How can a small protein grip a surface made mostly of loops, where charged side chains and exposed backbone lie beside nonpolar patches? A partner must cover the greasy parts while compensating polar groups for the water they lose. That is the problem this site on pseudoazurin poses for a 91-residue minibinder.

Target sequence: MIRTALVTALLTVMPTLSYSADHTVKMVNQNEWGTMAFEPSFLKVEVGDTVTFEPTDYGHNAVTLNYMIPRGANRYRGEINKEITMTINKPGFYGIECAPHLTMGMVMIIQAGNADITEFNIPSSLPKRAESRFKAIKAYAMKQ

Starting binder sequence: LPAIEEVLEEVDLSEEEKREIAEPYYKFIYYYQLMNDDDPNYIIGGDDDDGGGGGFTPARRRKRLRIKRRLRRLFRKHPELRRYFRKYFFP

The predicted pose of the binder on its target:
Amino acid sequence: MIRTALVTALLTVMPTLSYSADHTVKMVNQNEWGTMAFEPSFLKVEVGDTVTFEPTDYGHNAVTLNYMIPRGANRYRGEINKEITMTINKPGFYGIECAPHLTMGMVMIIQAGNADITEFNIPSSLPKRAESRFKAIKAYAMKQ
Amino acid sequence: LPAIEEVLEEVDLSEEEKREIAEPYYKFIYYYQLMNDDDPNYIIGGDDDDGGGGGFTPARRRKRLRIKRRLRRLFRKHPELRRYFRKYFFP
């Protein structure tokens, strides 16, 4: 009788606790993206992270474009010249505008998690400069 | 509503005068959009705590009307601006 002693190696899988990060986005009158811009204009985050929009220059707010955010995502409308902190509660893409400057192209993209940037849809119903800036930001994000 | 910076580039005003017009215009845009978007799931930022969500309240209406009256006075003072805002402020 051959008694094989099977030594079971107990692998302890340590849970990786993800702490939320806080990201900062400045609202500025000019940067490399053009006149009236978010800085950065593309931001990759994890679900549960926060994004704080700082009123660096005068005359800006941050507003979720509610047709350009994931289903069930938190929706925000910042007051002009005030800081707002957004909690990113769903994976996917978030289109953000500055309300008075949408027609000047003041938008940004937030990518939450592992969503595929090629699937970010830019509506043709947007003002022309907003559509154009979203396309430029998307092209940048695809190279990262 | 037009971007105020593009309108102000076309008129001969000082930078102080341009900011005097732009400031109430940005707040008007904010309240105009806030009151016309009745999504109750908005989280409203800043010091304007009107009970959360978008949509109409009497307080928001009063603020918008006060700002609109200020803008009308500024546009009368600078009549070269009126043609850009006639539809929205002088129907």

All structures and binding outcomes here come from computation, and none has been measured. Each mutant is made from the best design so far and compared with it, and every replacement is in the binder.

## Mutant 1: three acids

What happens with Glu5→Ala in helix 1, Glu23→Asp in helix 2 and Asp39→Tyr in a loop?

Prediction: Together they are expected to hurt. In the starting design, Glu5 hydrogen-bonds to target His101, Glu23 rests against target Tyr58, and Asp39 forms a salt bridge with target Arg75. The mutant cannot be placed reliably on the target, so its contacts are unknown.

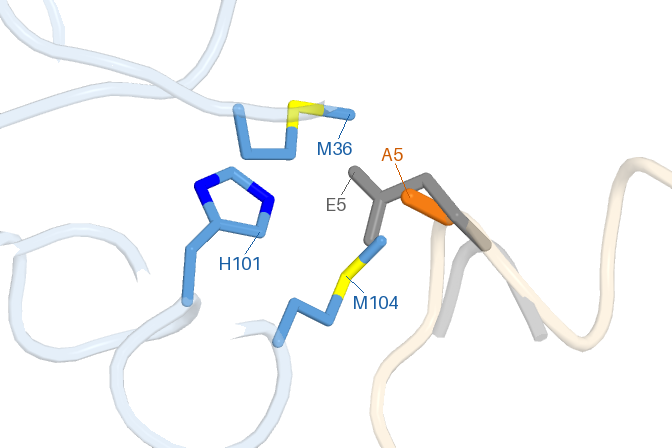
Glu5→Ala near target Met36, His101 and Met104, with the old side chain gray, the new one orange and target residues blue. Throughout, dashed lines are the polar contacts of just the one model drawn; the text counts only contacts that most of the models share.

## Mutant 2: helix 2 and the following loop

How does the binder fare with Tyr30→Asp in helix 2, plus Ile43→Asp and Ile44→Trp in the loop?

Prediction: This set is expected to hurt. Asp30 gains a salt bridge to target Arg77 but gives up the tyrosine's broad contact with target Arg77 through Ile80. Asp43 loses the backbone hydrogen bonds that Ile43 makes with target Arg75 and Arg77. Trp44 leans on that same Arg77, apparently without making up the difference.

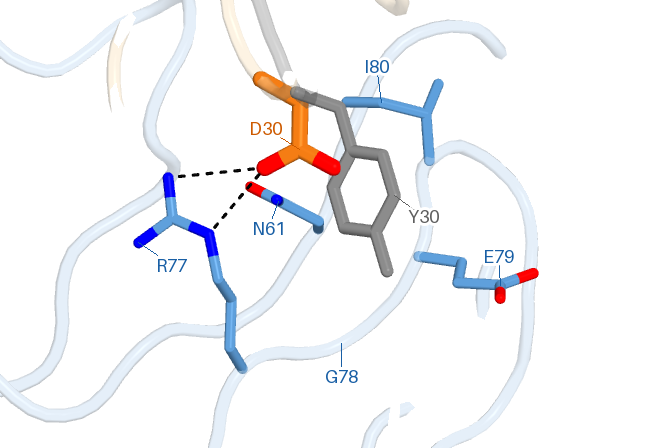
Tyr30→Asp beside target Arg77, Gly78, Glu79 and Ile80.

## Mutant 3: acid to amide

What does the loop replacement Asp37→Asn do alone?

Prediction: It is expected to hurt. Asp37 forms a salt bridge with target Arg77, whereas asparagine only grazes it, and binder Tyr42 also loses its hydrogen bond to that arginine. Since aspartate and asparagine are nearly the same size, the negative charge is probably what matters.

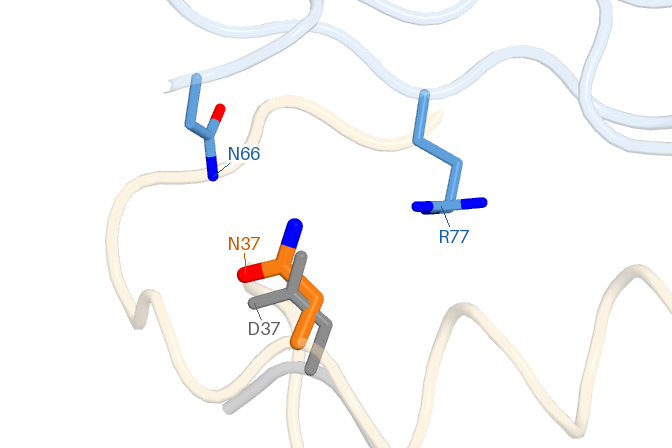
Asp37→Asn with target Asn66 and Arg77.

## Mutant 4: two tyrosines and a glutamine

What follows from Tyr26→Gln and Gln33→Arg in helix 2, with Tyr42→Leu in the loop?

Prediction: Little change is expected, and the starting design stays. Gln26 loses touch with target Tyr58 and His101, and Leu42 lacks the tyrosine's hydrogen bonds. Meanwhile, new salt bridges join Arg33 to target Glu97 and binder Asp37 to target Arg75. Gains and losses may cancel.

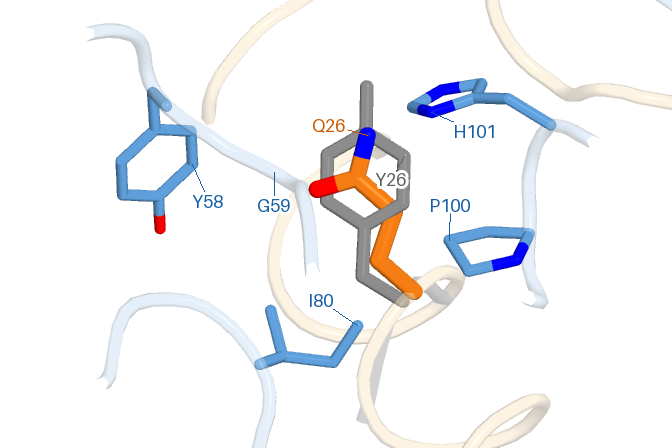
Tyr26→Gln among target Tyr58, Gly59, Ile80, Pro100 and His101.

## Mutant 5: positions 6 and 48

What if Glu6→Trp in helix 1 accompanies Asp48→Ser in the loop?

Prediction: The pair is expected to be about neutral and is not kept. Trp6 lies against target Thr103, Met104 and Arg129, perhaps offsetting the lost salt bridge to that arginine. Ser48 retains a backbone hydrogen bond to target Glu79, which needs no particular side chain.

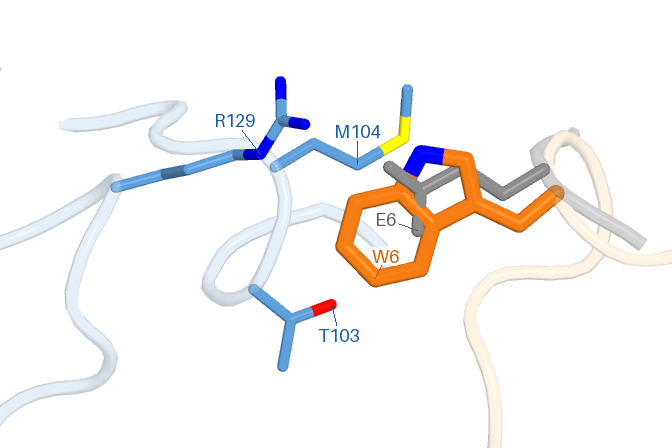
Glu6→Trp beside target Thr103, Met104 and Arg129.

## Mutant 6: one ring in, one ring out

How do Glu5→Tyr in helix 1 and Tyr30→Gly in helix 2 affect the design?

Prediction: They are expected to hurt badly, and no dependable bound arrangement emerges. Glycine removes the ring that covers target Arg77 through Ile80 and may loosen the helix. Tyr5 puts a bulky ring where glutamate hydrogen-bonds to target His101. Either change could be responsible.

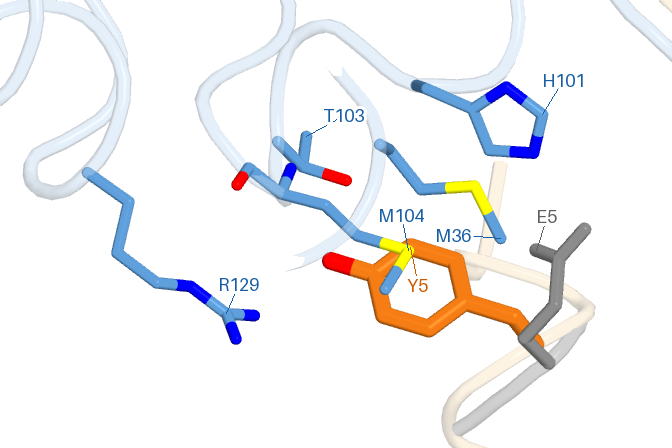
Glu5→Tyr, overlaid on the earlier design's pose, near target Met36, His101 and Met104.

## Mutant 7: position 29

What is the effect of Ile29→Phe in helix 2?

Prediction: It is expected neither to help nor to hurt, so isoleucine stays. Ile29 sits against target Pro100, and phenylalanine reaches target Ala99 as well. Binder Asp47 also comes near the like-charged target Glu79. The larger nonpolar side chain seems tolerated, with no net benefit.

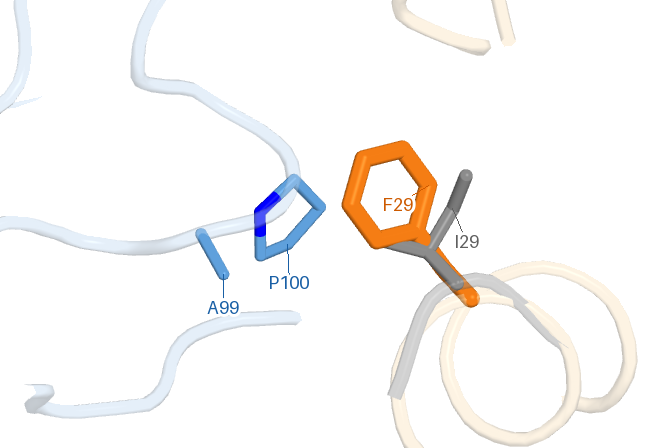
Ile29→Phe with target Ala99 and Pro100.

## Mutant 8: phenol to imidazole

What does Tyr26→His do in helix 2?

Prediction: This replacement is expected to help, and it is carried forward. Histidine keeps the tyrosine's contacts with target Gly59, Ile80, Pro100 and His101, and adds a hydrogen bond to the last. Contact with target Tyr58 disappears, while binder Lys27 settles against target Ile80. The smaller ring may let the helix sit more snugly.

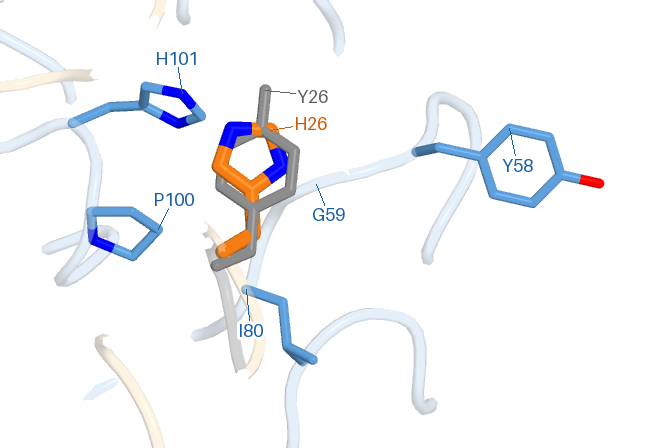
Tyr26→His among target Tyr58, Gly59, Ile80, Pro100 and His101.

## Mutant 9: positions 3, 9 and 26

What comes of Ala3→Gln near the N-terminus, Glu9→Ala in helix 1 and His26→Thr in helix 2?

Prediction: The combination is expected to hurt greatly. Gln3 still meets target Met104, and position 9 has no lasting target contact either way. Thr26, however, loses target His101 and only brushes target Gly59, Ile80 and Pro100. Threonine may be too short to fill the ring's place, though its effect is not isolated.

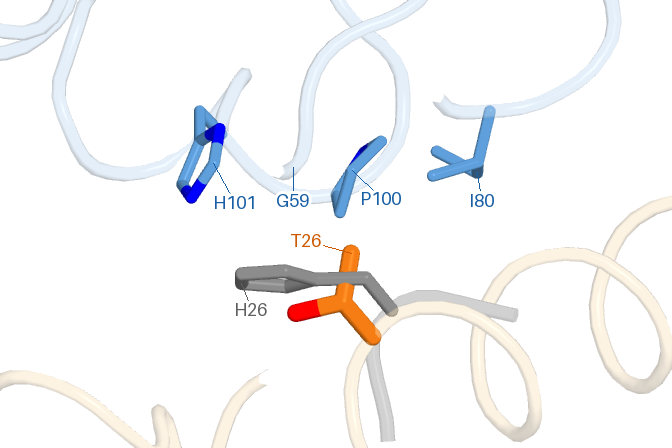
His26→Thr near target Gly59, Ile80, Pro100 and His101.

## Mutant 10: three hydrogen-bonding side chains

What about Glu5→Ile in helix 1, Gln33→Phe in helix 2 and Tyr42→Gln in the loop?

Prediction: These are expected to hurt severely, leaving the binder's placement uncertain. Beforehand, Glu5, Gln33 and Tyr42 hydrogen-bond to target His101, Arg77 and Asn66, respectively. Isoleucine and phenylalanine side chains cannot make such bonds, and glutamine offers less nonpolar surface than tyrosine. Any of these differences could contribute.

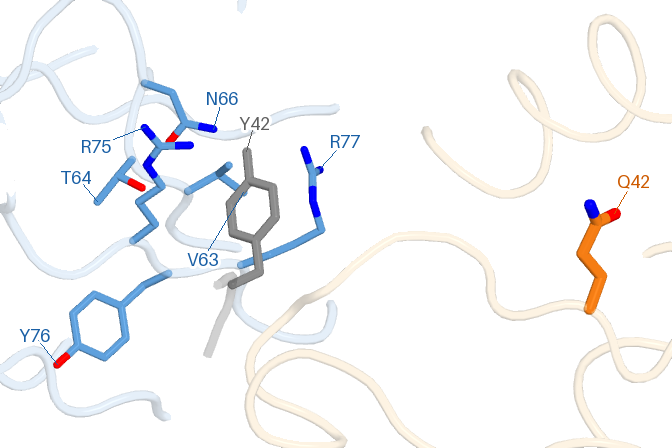
Tyr42→Gln, overlaid on the earlier design's pose, near target Asn66, Arg75, Tyr76 and Arg77.

## Mutant 11: the loop and helix 3

How does the design respond to Tyr42→Leu in the loop with Ala59→Arg in helix 3?

Prediction: The pair is expected to help, and both are kept. Leu42 gives up the hydrogen bond to target Asn66 but still lies along target Arg75, Tyr76 and Arg77. Binder position 59 has no steady partner on the target. As in mutant 4, binder Asp37 gains a salt bridge to target Arg75, so leucine may make room for that pairing. Binder His26 loses contact with target His101, suggesting that their hydrogen bond is dispensable.

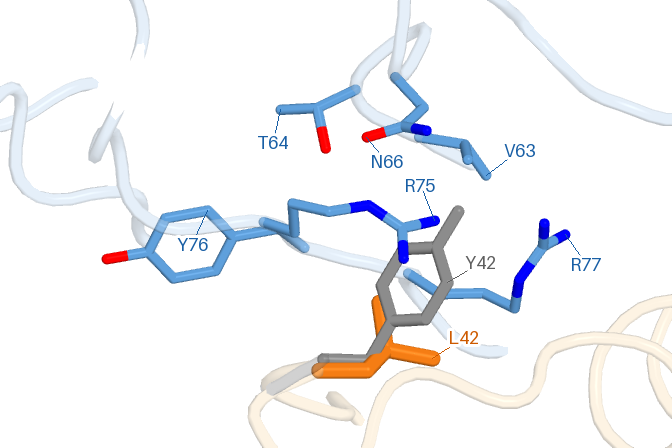
Tyr42→Leu beside target Asn66, Arg75, Tyr76 and Arg77.

## Mutant 12: three aliphatic residues

What results from Leu1→Met at the N-terminus, Leu34→Ile in helix 2 and Ile44→Thr in the loop?

Prediction: They are expected to help, giving a new best design so far. The contacts do not clearly explain why. Position 1 makes no steady contact, Ile34 meets target Arg77 as leucine does, and Thr44 only skims the surface. Binder Gln33 now rests against target Arg77, while binder Gly45 loses its backbone hydrogen bond there.

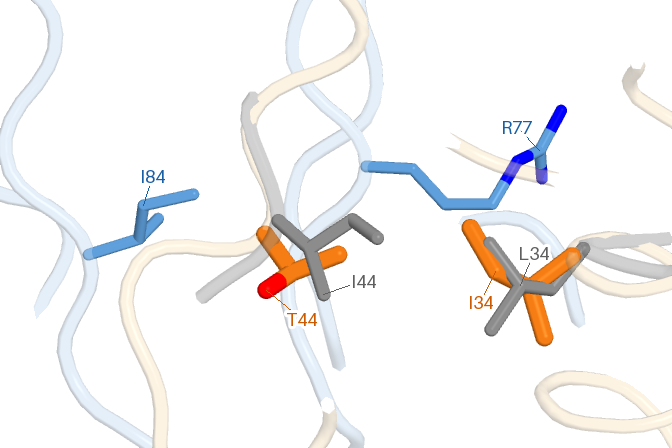
Ile44→Thr and Leu34→Ile with target Arg77 and Ile84.

## Mutant 13: positions 5, 42 and 44

What happens when Glu5→Lys in helix 1 joins Leu42→Gln and Thr44→Ile in the loop?

Prediction: This mutant is expected to hurt binding sharply, and its position on the target is unresolved. Lysine reverses the charge that sits beside target Met36 and His101, while glutamine makes a nonpolar contact residue polar. Both are likelier causes than Ile44, which earlier designs accommodate.

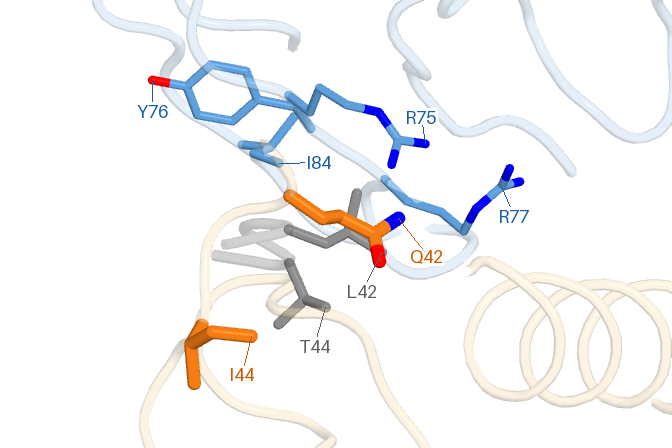
Leu42→Gln and Thr44→Ile, overlaid on the earlier design's pose, with target Arg75, Tyr76, Arg77 and Ile84.

## Mutant 14: positions 42, 45 and 60

What do Leu42→Phe and Gly45→Ser in the loop do alongside Arg60→Lys in helix 3?

Prediction: The set is expected to help, and all three carry forward. Phe42 covers target Arg75, Tyr76 and Arg77 as leucine does, with a flat ring of a kind that often suits arginine. Gly45 merely grazes target Ile84, whereas Ser45 hydrogen-bonds to the backbone of target Glu79. Position 60 has no stable contact. Binder Gln33 also gains a hydrogen bond to target Glu97, and the credit cannot be divided.

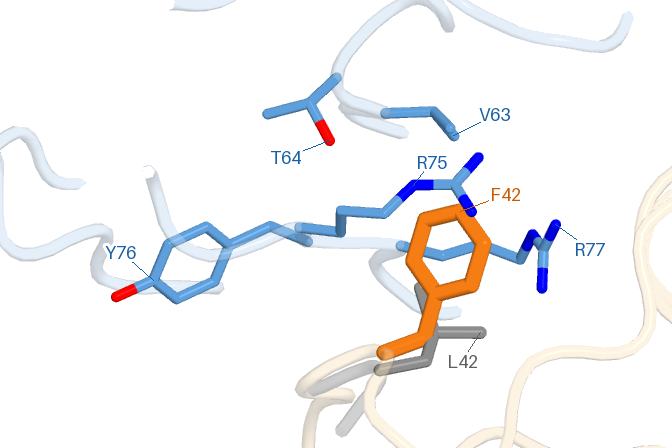
Leu42→Phe among target Val63, Thr64, Arg75, Tyr76 and Arg77.

## Mutant 15: an alanine and two aspartates

How do Ala3→Leu near the N-terminus and the loop replacements Asp37→Tyr and Asp39→Glu fare?

Prediction: They are expected to hurt a great deal. Leu3 keeps alanine's contact with target Met104, but Tyr37 forfeits the salt bridges to target Arg75 and Arg77. Glu39, though still acidic, trades its bridge to target Arg75 for a hydrogen bond to target Asn66. Lost charge pairing is the likely cause, consistent with mutant 3.

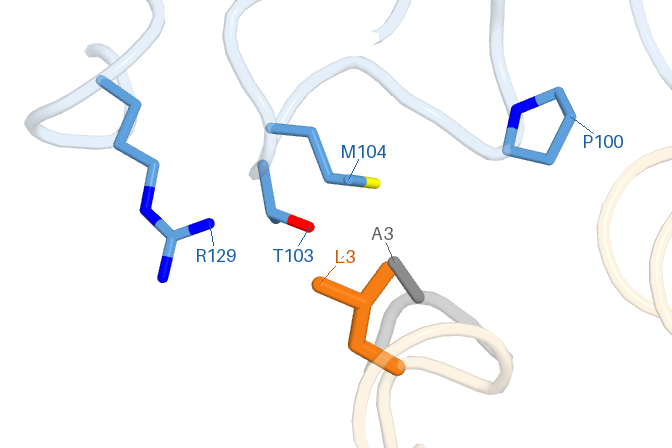
Ala3→Leu near target Pro100, Thr103, Met104 and Arg129.

## Mutant 16: the N-terminus and helix 2

What if Met1→Asn is combined with His26→Met and Ile34→Trp in helix 2?

Prediction: This is expected to hurt considerably, though the contacts offer little explanation. Asn1 gains a backbone hydrogen bond to target Thr103, Met26 keeps histidine's partners, and Trp34 still touches target Arg77. Binder Gln33 does lose its hydrogen bond to that arginine, possibly through crowding by the neighboring tryptophan.

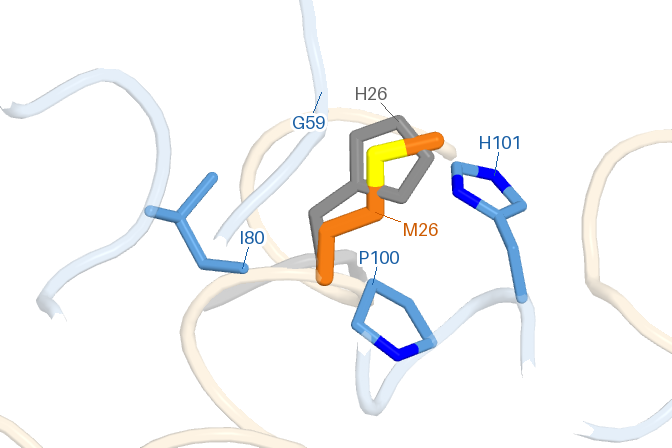
His26→Met beside target Gly59, Ile80, Pro100 and His101.

## Mutant 17: two rings in the loop

What is the effect of Ser45→Trp with Asp48→His?

Prediction: The two are expected to hurt. Trp45 reaches target Ile84 but sacrifices serine's hydrogen bond to the backbone of target Glu79. His48 removes a negative charge from beside that glutamate, yet makes no lasting contact. The loop's lost hold seems to outweigh any relief from repulsion.

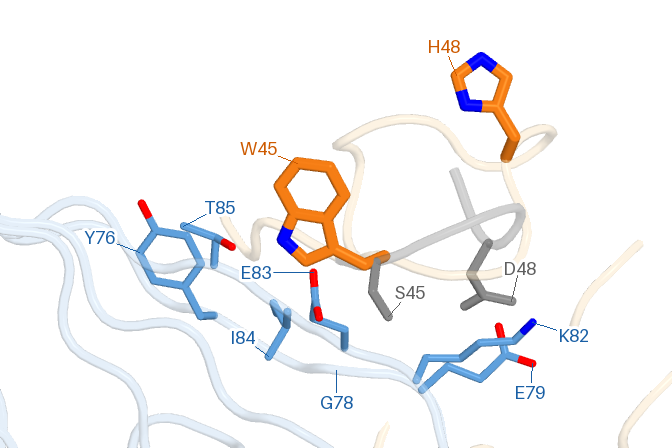
Ser45→Trp and Asp48→His near target Gly78, Glu79, Lys82 and Ile84.

## What does this target want from a binder?

The best design overall is mutant 14, predicted to be far better than the start, with a confidently modelled interface. It carries Leu1→Met, Tyr26→His, Leu34→Ile, Tyr42→Phe, Ile44→Thr, Gly45→Ser, Ala59→Arg and Arg60→Lys.

Final binder sequence: MPAIEEVLEEVDLSEEEKREIAEPYHKFIYYYQIMNDDDPNFITSGDDDDGGGGGFTPRKRRKRLRIKRRLRRLFRKHPELRRYFRKYFFP

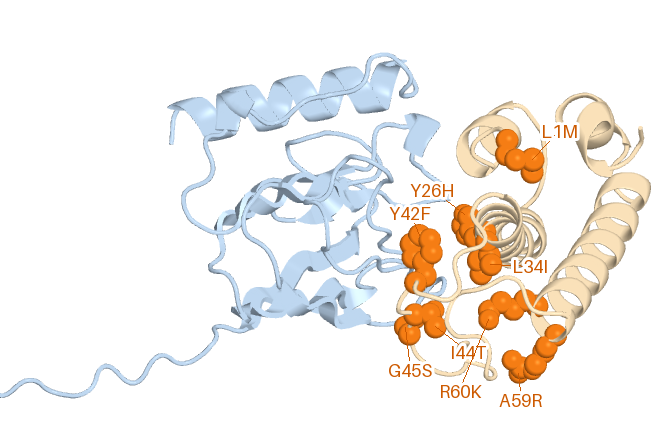
The whole final complex, with the target pale blue, the binder pale orange and side chains that differ from the start as orange spheres.

The predictions favor surrounding target Arg75 and Arg77 with both charge and nonpolar surface. Binder Asp37 and Asp39 supply the charge, with the clearest evidence for Asp37. Binder Tyr30, Ile34 and a leucine or phenylalanine at position 42 supply the surface. Alongside them, binder Ile43 pairs backbone to backbone with the target loop, and the small polar Thr44 and Ser45 add hydrogen bonds to its main chain.

Around target Pro100 and His101, the predictions favor a binder with histidine at 26, a nonpolar residue at 29 and glutamate at 5. Every mutant lacking Glu5 loses a reliable placement, although each carries other replacements too.

The changes to avoid in the binder are neutralizing Asp37 and, on the evidence of combined replacements only, replacing Glu5, removing the Tyr30 ring, or placing threonine or methionine at 26, glutamine at 42, aspartate at 43 or tryptophan at 34 or 45.